Side-chain replacements in a minibinder against a PadR-family protein

The surface our binder covers is mostly helical, with tryptophans and small alanines flanked by acidic side chains. It belongs to the transcription regulator PadR N-terminal domain-containing protein from the Terrabacteria group. All the structures and binding changes here are computed rather than measured.

The target sequence is: MTLPNPLEEVSGGLPRSFLRSCLLLLIAEKPSYGYDLQEGLNALGMVNADPGGLYRTLRSMEHDGLVASVWDSSEVGPPRRVYSLTEDGMDWLHAWAGAHAETRRILGSFLERYADVDASKPL

Our starting design, a 90-residue minibinder, is: SEEAARVRKEAIRSHKAALRVFKRLLGRLRNSKHPSPDAIAEQESLIAQLEGLIETLEANPGLTLEQLSAIRFVFVFDVERADALHAFVD

Co-folded model of the target and the binder:
């Protein structure tokens, strides 16, 4: 069996799993419309995310049982989907937070060691 | 040290949350329209490995930051691999 290549499923140049974990975080902070999530991703530094890819990802996450959505017509304008986190989505967010904490530590170690190489001048 | 104890507690919490998700994903893989025996076996292996990581964390309150980093490094790959397996749920 060949596992999916995470880089083949990236949105906006980032791995698929990172986009999904960021969406879990944003939705956990508050129930959200899709356009609010696009703004939230931009604020996290994930600019140039494909808007169509965002909606496909949200539908996939709903299929996976990580989020739920309902139509909301209480705002001015046409009805829009509001996304909220399920119990499984919250558990997955906790798992990703742990994984990201270690990734941050590894990247920090990498950059410290790179800075030493850069400062000591290559031959 | 106080930092190592804090990191260990955080790791236990995140690993246990992942274990719940891993087990629910296994159930979904088994019950999908087109079950993949390879995906099921991979998820079973990830669950076994994650259970081992949690046991190590719980049994060893004196783990150093270096030892905790090694455990969390394995966990990063386990979470990524399990996330990729969602593609096999119909």
């Amino acid at each position: 069996m060949t596992l999916p290549n995470p880089l083949e499923e990236v949105s906006g140049g980032l791995p698929r799993s990172f986009l999904r974990s960021c969406l879990l975080l944003l939705i956990a902070e508050k129930p959200s419309y899709g356009y609010d999530l696009q703004e939230g991703l931009n604020a996290l530094g994930m600019v140039n995310a494909d808007p169509g890819g965002l909606y496909r990802t949200l539908r996939s996450m709903e299929h996976d049982g990580l989020v739920a959505s309902v139509w909301d017509s209480s705002e001015v304008g046409p009805p829009r989907r509001v996304y909220s986190l399920t119990e499984d989505g919250m558990d997955w967010l906790h798992a990703w937070a742990g994984a990201h904490a270690e990734t941050r530590r590894i990247l920090g170690s990498f950059l410290e060691r790179y800075a030493d190489v850069d400062a000591s001048k290559p031959l | 040290s106080e930092e190592a104890a804090r990191v260990r507690k955080e790791a236990i919490r995140s690993h246990k949350a992942a274990l719940r998700v891993f087990k629910r994903l296994l159930g979904r893989l088994r019950n999908s329209k087109h079950p993949s025996p390879d995906a099921i076996a991979e998820q079973e292996s990830l669950i076994a490995q994650l259970e081992g990581l949690i046991e190590t964390l719980e049994a060893n309150p004196g783990l150093t930051l270096e030892q905790l980093s090694a455990i969390r490094f394995v966990f990063v790959f386990d979470v990524e691999r399990a996330d990729a397996l969602h593609a096999f749920v119909d």

The binder meets the target with its first and third helices. Each mutant adds one replacement to the best design so far, and only an improvement is carried forward.

We begin with F73→L, in helix 3, and the call is that predicted binding is flat. The phenylalanine only grazes target E102, and the leucine only grazes E102 and I106. The binder shifts, and its A17, R20 and V79 lose contact with target H94, D91 and A99, respectively. We keep the starting design.

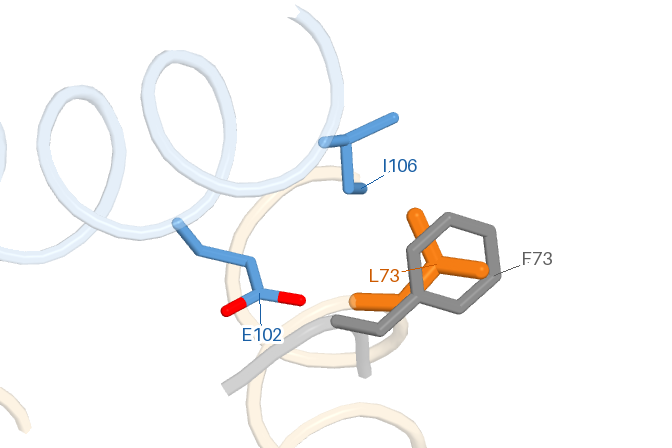
F73→L, with the old side chain in gray, the new one in orange, and target E102 and I106 in blue. Throughout, dashed lines are the polar contacts of just the one model drawn; the text counts only contacts that most of the models share.

Against the starting design, F73→Q wins on predicted affinity by a wide margin. Where the ring hardly made contact, glutamine rests against target E102 and I106 and hydrogen-bonds to E102. Binder R28 also gains a salt bridge to target D64. The contacts lost elsewhere match those lost with leucine, so the advantage probably comes from the amide, which can donate a hydrogen bond to a carboxylate. We carry Q73 forward.

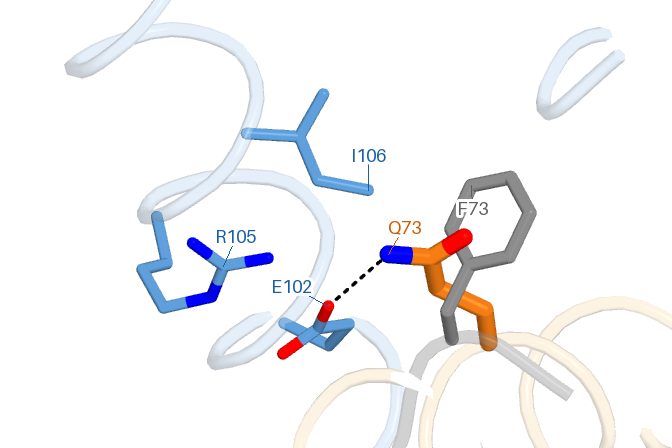
F73→Q beside target E102, R105 and I106.

With R28→Q, in helix 1, modelled binding trails that of the best design so far. Arginine forms a salt bridge with target D64 and hydrogen-bonds to both the side chain and backbone of target H63. Glutamine, shorter and neutral, bonds only to the D64 backbone, apparently a poor exchange here.

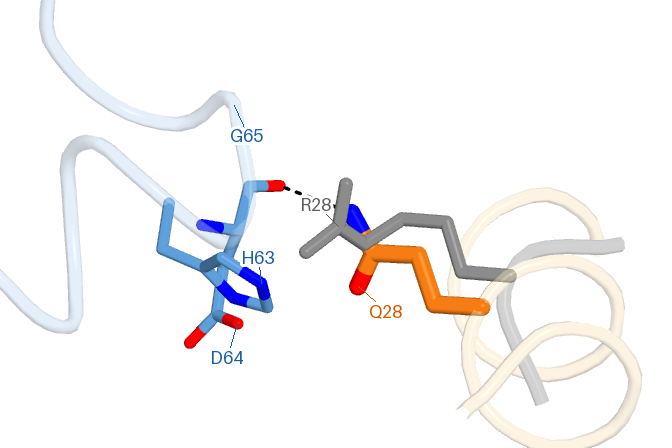
R28→Q beside target H63, D64 and G65.

Here is the call for V79→N, in helix 3: predicted binding is sharply down. Valine sits against target W92 and W96. The asparagine mutant cannot be placed reliably on the target, so we have no new contacts to read. A polar amide is plausibly costly to bury beside those rings.

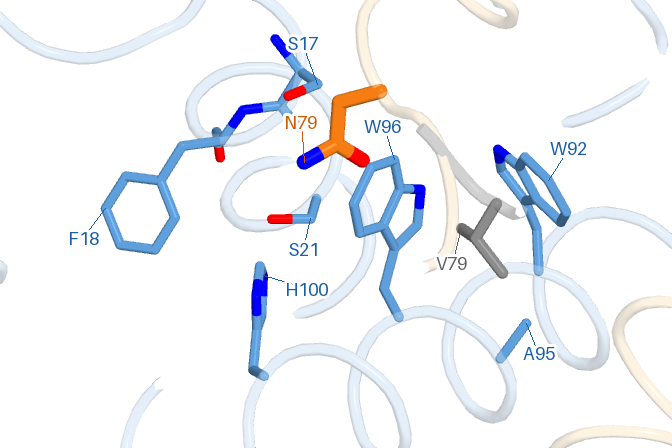
V79→N laid onto the earlier design's pose, with target residues including W92, A95 and W96.

Against the best design so far, H86→D loses on computed affinity. This histidine, late in helix 3, leans on target D64. Aspartate gains a salt bridge to target R20, and binder D83 picks up target W92, but the new negative charge lies close to D64. That repulsion seems to outweigh the gains.

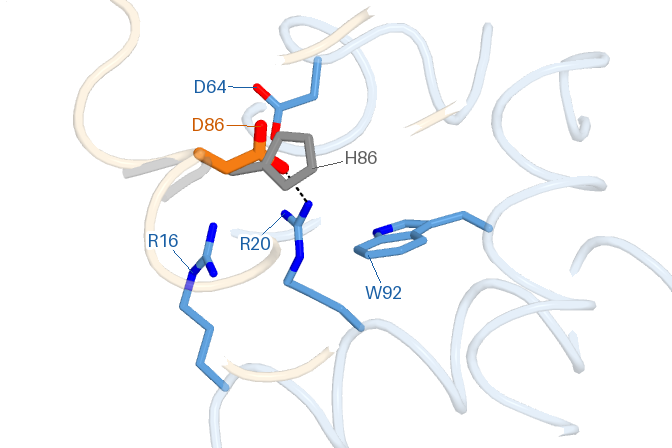
H86→D among target R16, R20, D64 and W92.

Binding by E80→L is predicted to fall short of the best design so far. From helix 3, glutamate touches target W96 and hydrogen-bonds to target S17. Leucine keeps the tryptophan contact but has nothing to offer a serine hydroxyl, which probably explains the loss.

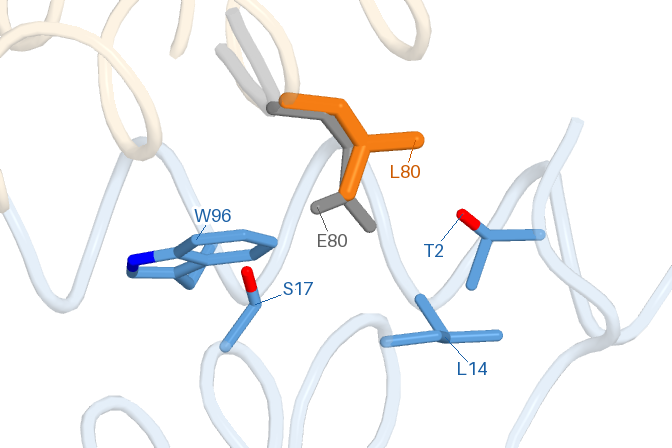
E80→L near target L14, S17 and W96.

For A17→N, in helix 1, the call is a large drop in predicted binding. Alanine fits against target D91, and asparagine reaches target H94 too. Further away, binder R28 trades its bridge to target D64 for one to D88 and loses the H63 backbone, while binder F75 leaves target G98. The larger side chain may be nudging the binder out of a close fit.

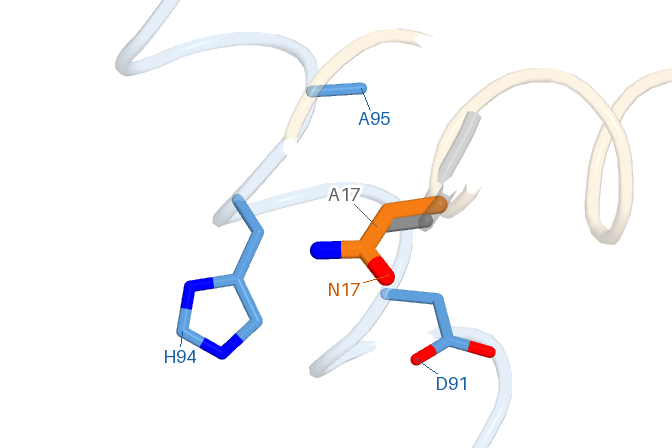
A17→N facing target D91, H94 and A95.

Set against the best design so far, R28→N loses on predicted affinity. Arginine's links to target H63 and D64 disappear, and asparagine finds no lasting partner, perhaps because its reach is so much shorter. The best design still carries only F73→Q.

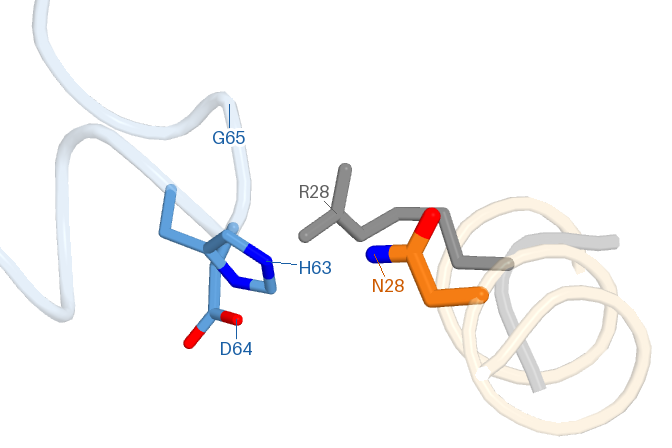
R28→N beside target H63, D64 and G65.

With R13→F, in helix 1, computed binding surpasses that of the best design so far. Arginine merely brushes target H94, whereas phenylalanine settles against it. A flat, rigid ring likely suits the histidine better than a flexible charged chain does. F13 joins Q73.

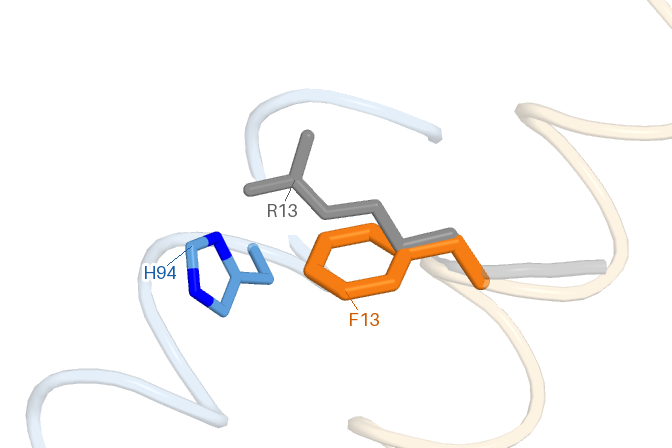
R13→F next to target H94.

Now V79→A, where the call is that modelled binding falls steeply. The side chain loses target W92 and W96, and the binder shifts so that alanine meets target R20. Binder R20 and R24 gain contacts with target D91, but binder R28 loses target D64 and the H63 backbone. A methyl group seems too small to hold helix 3 in place.

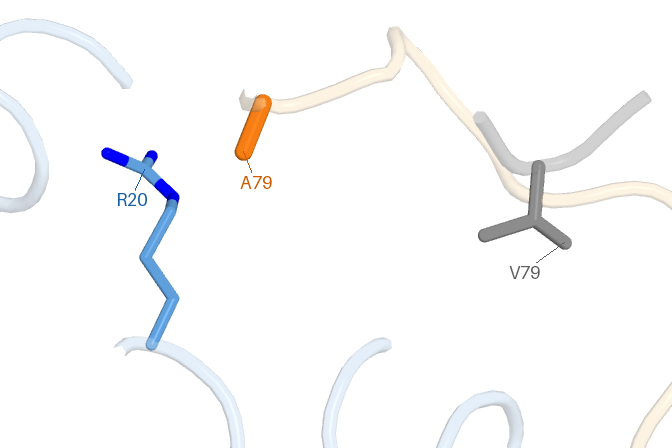
V79→A near target R20, with the old binder laid onto the new pose.

We return to R28→N, now with F13 present, and it ties with the best design so far on predicted affinity. Arginine's contacts with target H63 and D64 give way to a hydrogen bond to the D64 backbone, and binder D83 picks up target S17. These may compensate, although that backbone bond did not rescue glutamine earlier. The value of R28 seems to depend on the rest of the design. We keep it.

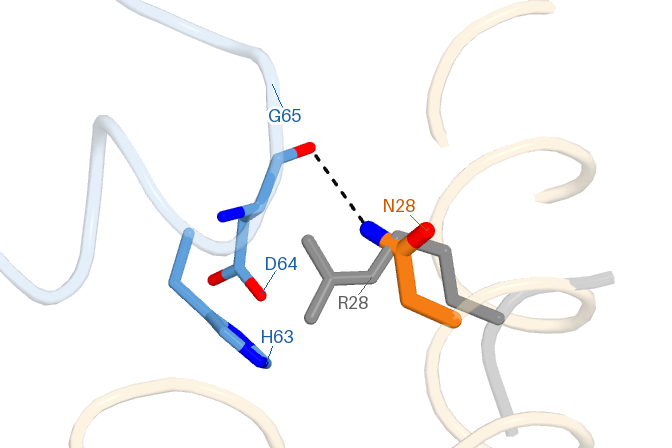
R28→N, with target H63, D64 and G65 alongside.

Predicted binding by V79→F lags far behind the best design so far. Phenylalanine keeps valine's contacts with target W92 and W96 and adds A95, while binder D83 and H86 both gain W92. Yet binder F75 comes away from target G98. The contacts alone do not explain so large a loss, though the ring may wedge the helices apart.

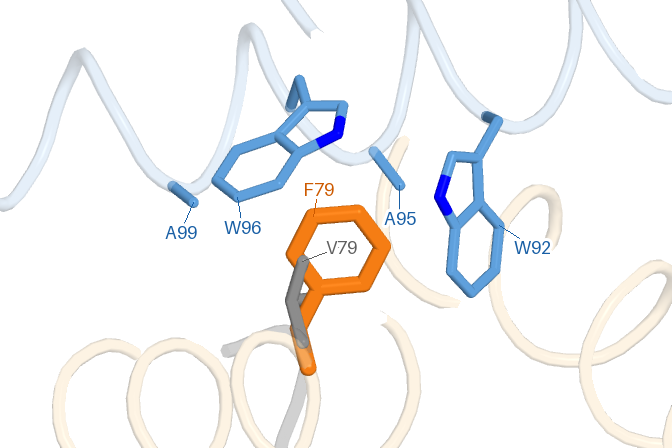
V79→F among target W92, A95, W96 and A99.

Here is the call for V21→A, in helix 1: predicted binding is up. Valine touches target D91 and W92, and alanine keeps only W92. However, binder R20 now lies against D91, and binder R24 forms a salt bridge with it. Binder V79 moves from target W92 to A95, and binder R28 loses its bridge to target D64. Trimming the side chain probably lets helix 1 seat more comfortably. We carry A21 forward with F13 and Q73.

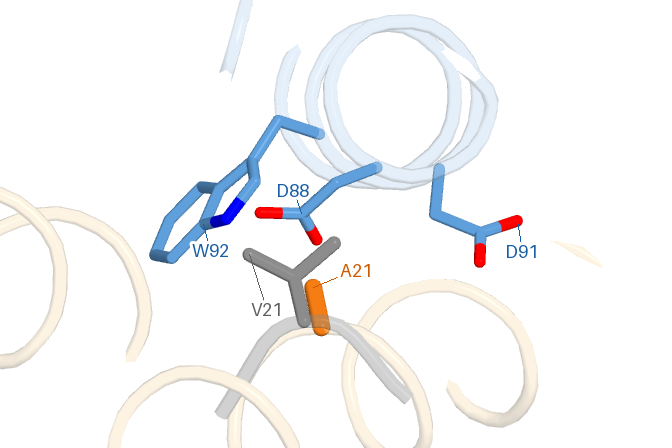
V21→A facing target D88, D91 and W92.

Against that design, R72→L, in helix 3, ties on expected affinity. Arginine forms a salt bridge with target E102 but sits near the positive target R105. Leucine still touches E102 and removes both the attraction and the repulsion, while binder Q73 loses its hydrogen bond to E102. These effects may roughly cancel, and R72 stays.

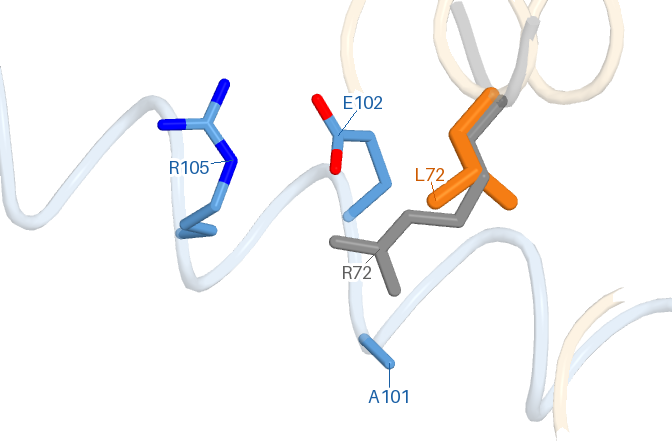
R72→L beside target A101, E102 and R105.

With F88→E, modelled binding resembles that of the best design so far. At this end of helix 3, neither side chain holds a stable contact with the target, which is presumably why such different chemistry matters so little. F88 stays.

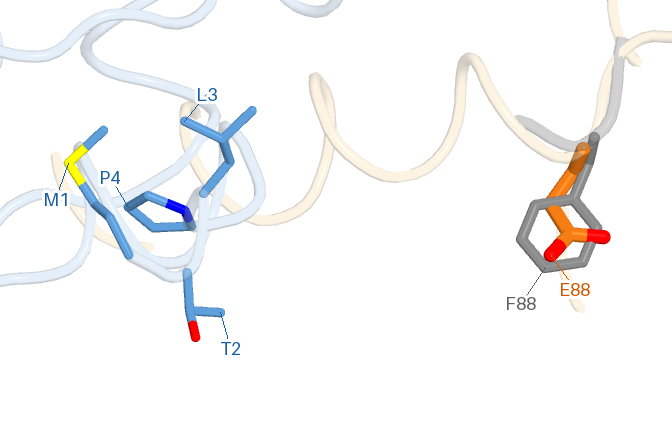
F88→E with target M1, T2, L3 and P4.

For H86→R, the call is no real change in predicted binding. Both side chains rest against target D64 and W92, and arginine adds a salt bridge to D64. So although aspartate was penalized here, the opposite charge earns no clear reward, perhaps because water competes for the pair. We keep H86.

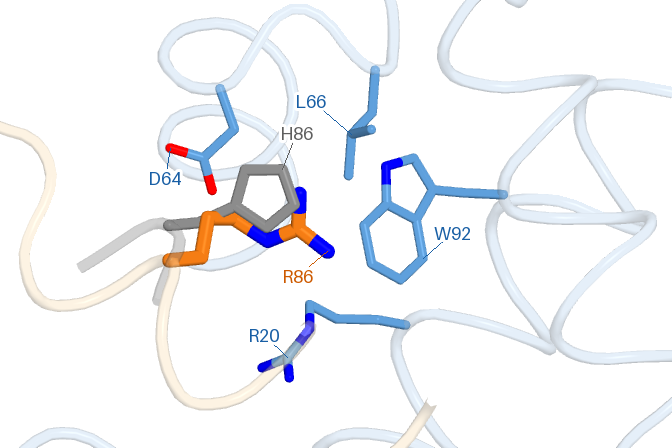
H86→R among target R20, D64, L66 and W92.

Compared with the best design so far, D90→K draws level on computed affinity. Aspartate, in the binder's tail, only skims target H63, and lysine has no steady partner. The position seems too peripheral for its charge to matter, and D90 stays.

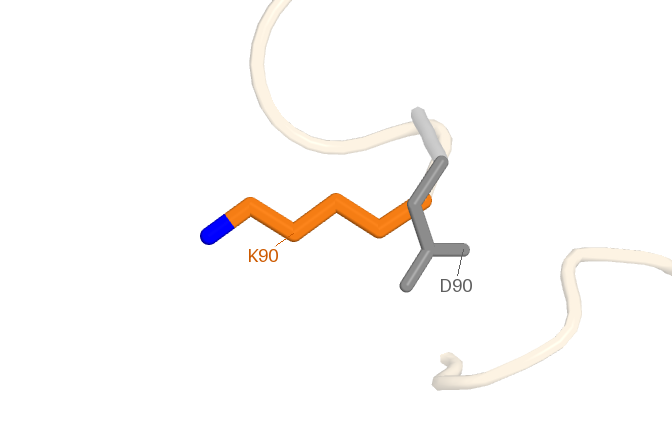
D90→K, with no target residue close enough to be drawn.

Binding by A18→G, in helix 1, is predicted to be much like that of the best design so far. Both residues make only glancing contact with target D91 and A95, so the methyl group probably adds little to the interface. Binder V79 slips from target A95 back to W92. We keep A18.

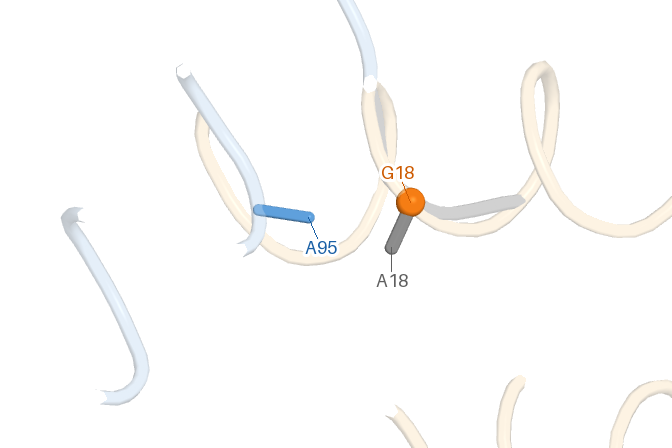
A18→G next to target A95.

The best design overall carries R13→F/V21→A/F73→Q and is predicted to bind far better than the start. Its sequence is: SEEAARVRKEAIFSHKAALRAFKRLLGRLRNSKHPSPDAIAEQESLIAQLEGLIETLEANPGLTLEQLSAIRQVFVFDVERADALHAFVD

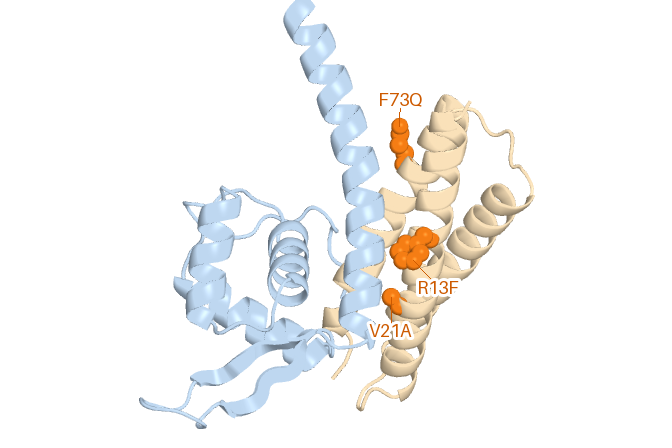
The whole final complex, with the target pale blue, the binder pale orange and the side chains of R13→F/V21→A/F73→Q as orange spheres.

So what does this target want from a binder? On helix 3, the predictions favor a medium-sized hydrophobic side chain, valine, at 79, beside target W92, A95 and W96. Around it they favor hydrogen-bonding partners: glutamine at 73 for target E102, and glutamate at 80 for target S17. Binder F22, F75, V76 and D83 also line the interface, although no mutant tests them.

On helix 1, they favor an aromatic ring at 13 against target H94 and small alanines at 17 and 21, with binder R20 and R24 reaching the acidic patch around target D91. Arginine is the safest choice at 28, near target H63 and D64, though its advantage depends on context. Binder positions 18, 72, 88 and 90 each tolerate the one replacement tried.

The predictions argue against an acid at binder position 86 next to target D64 and against leucine at 80. They argue most strongly against asparagine at 17 and against a smaller, bulkier or polar side chain at 79.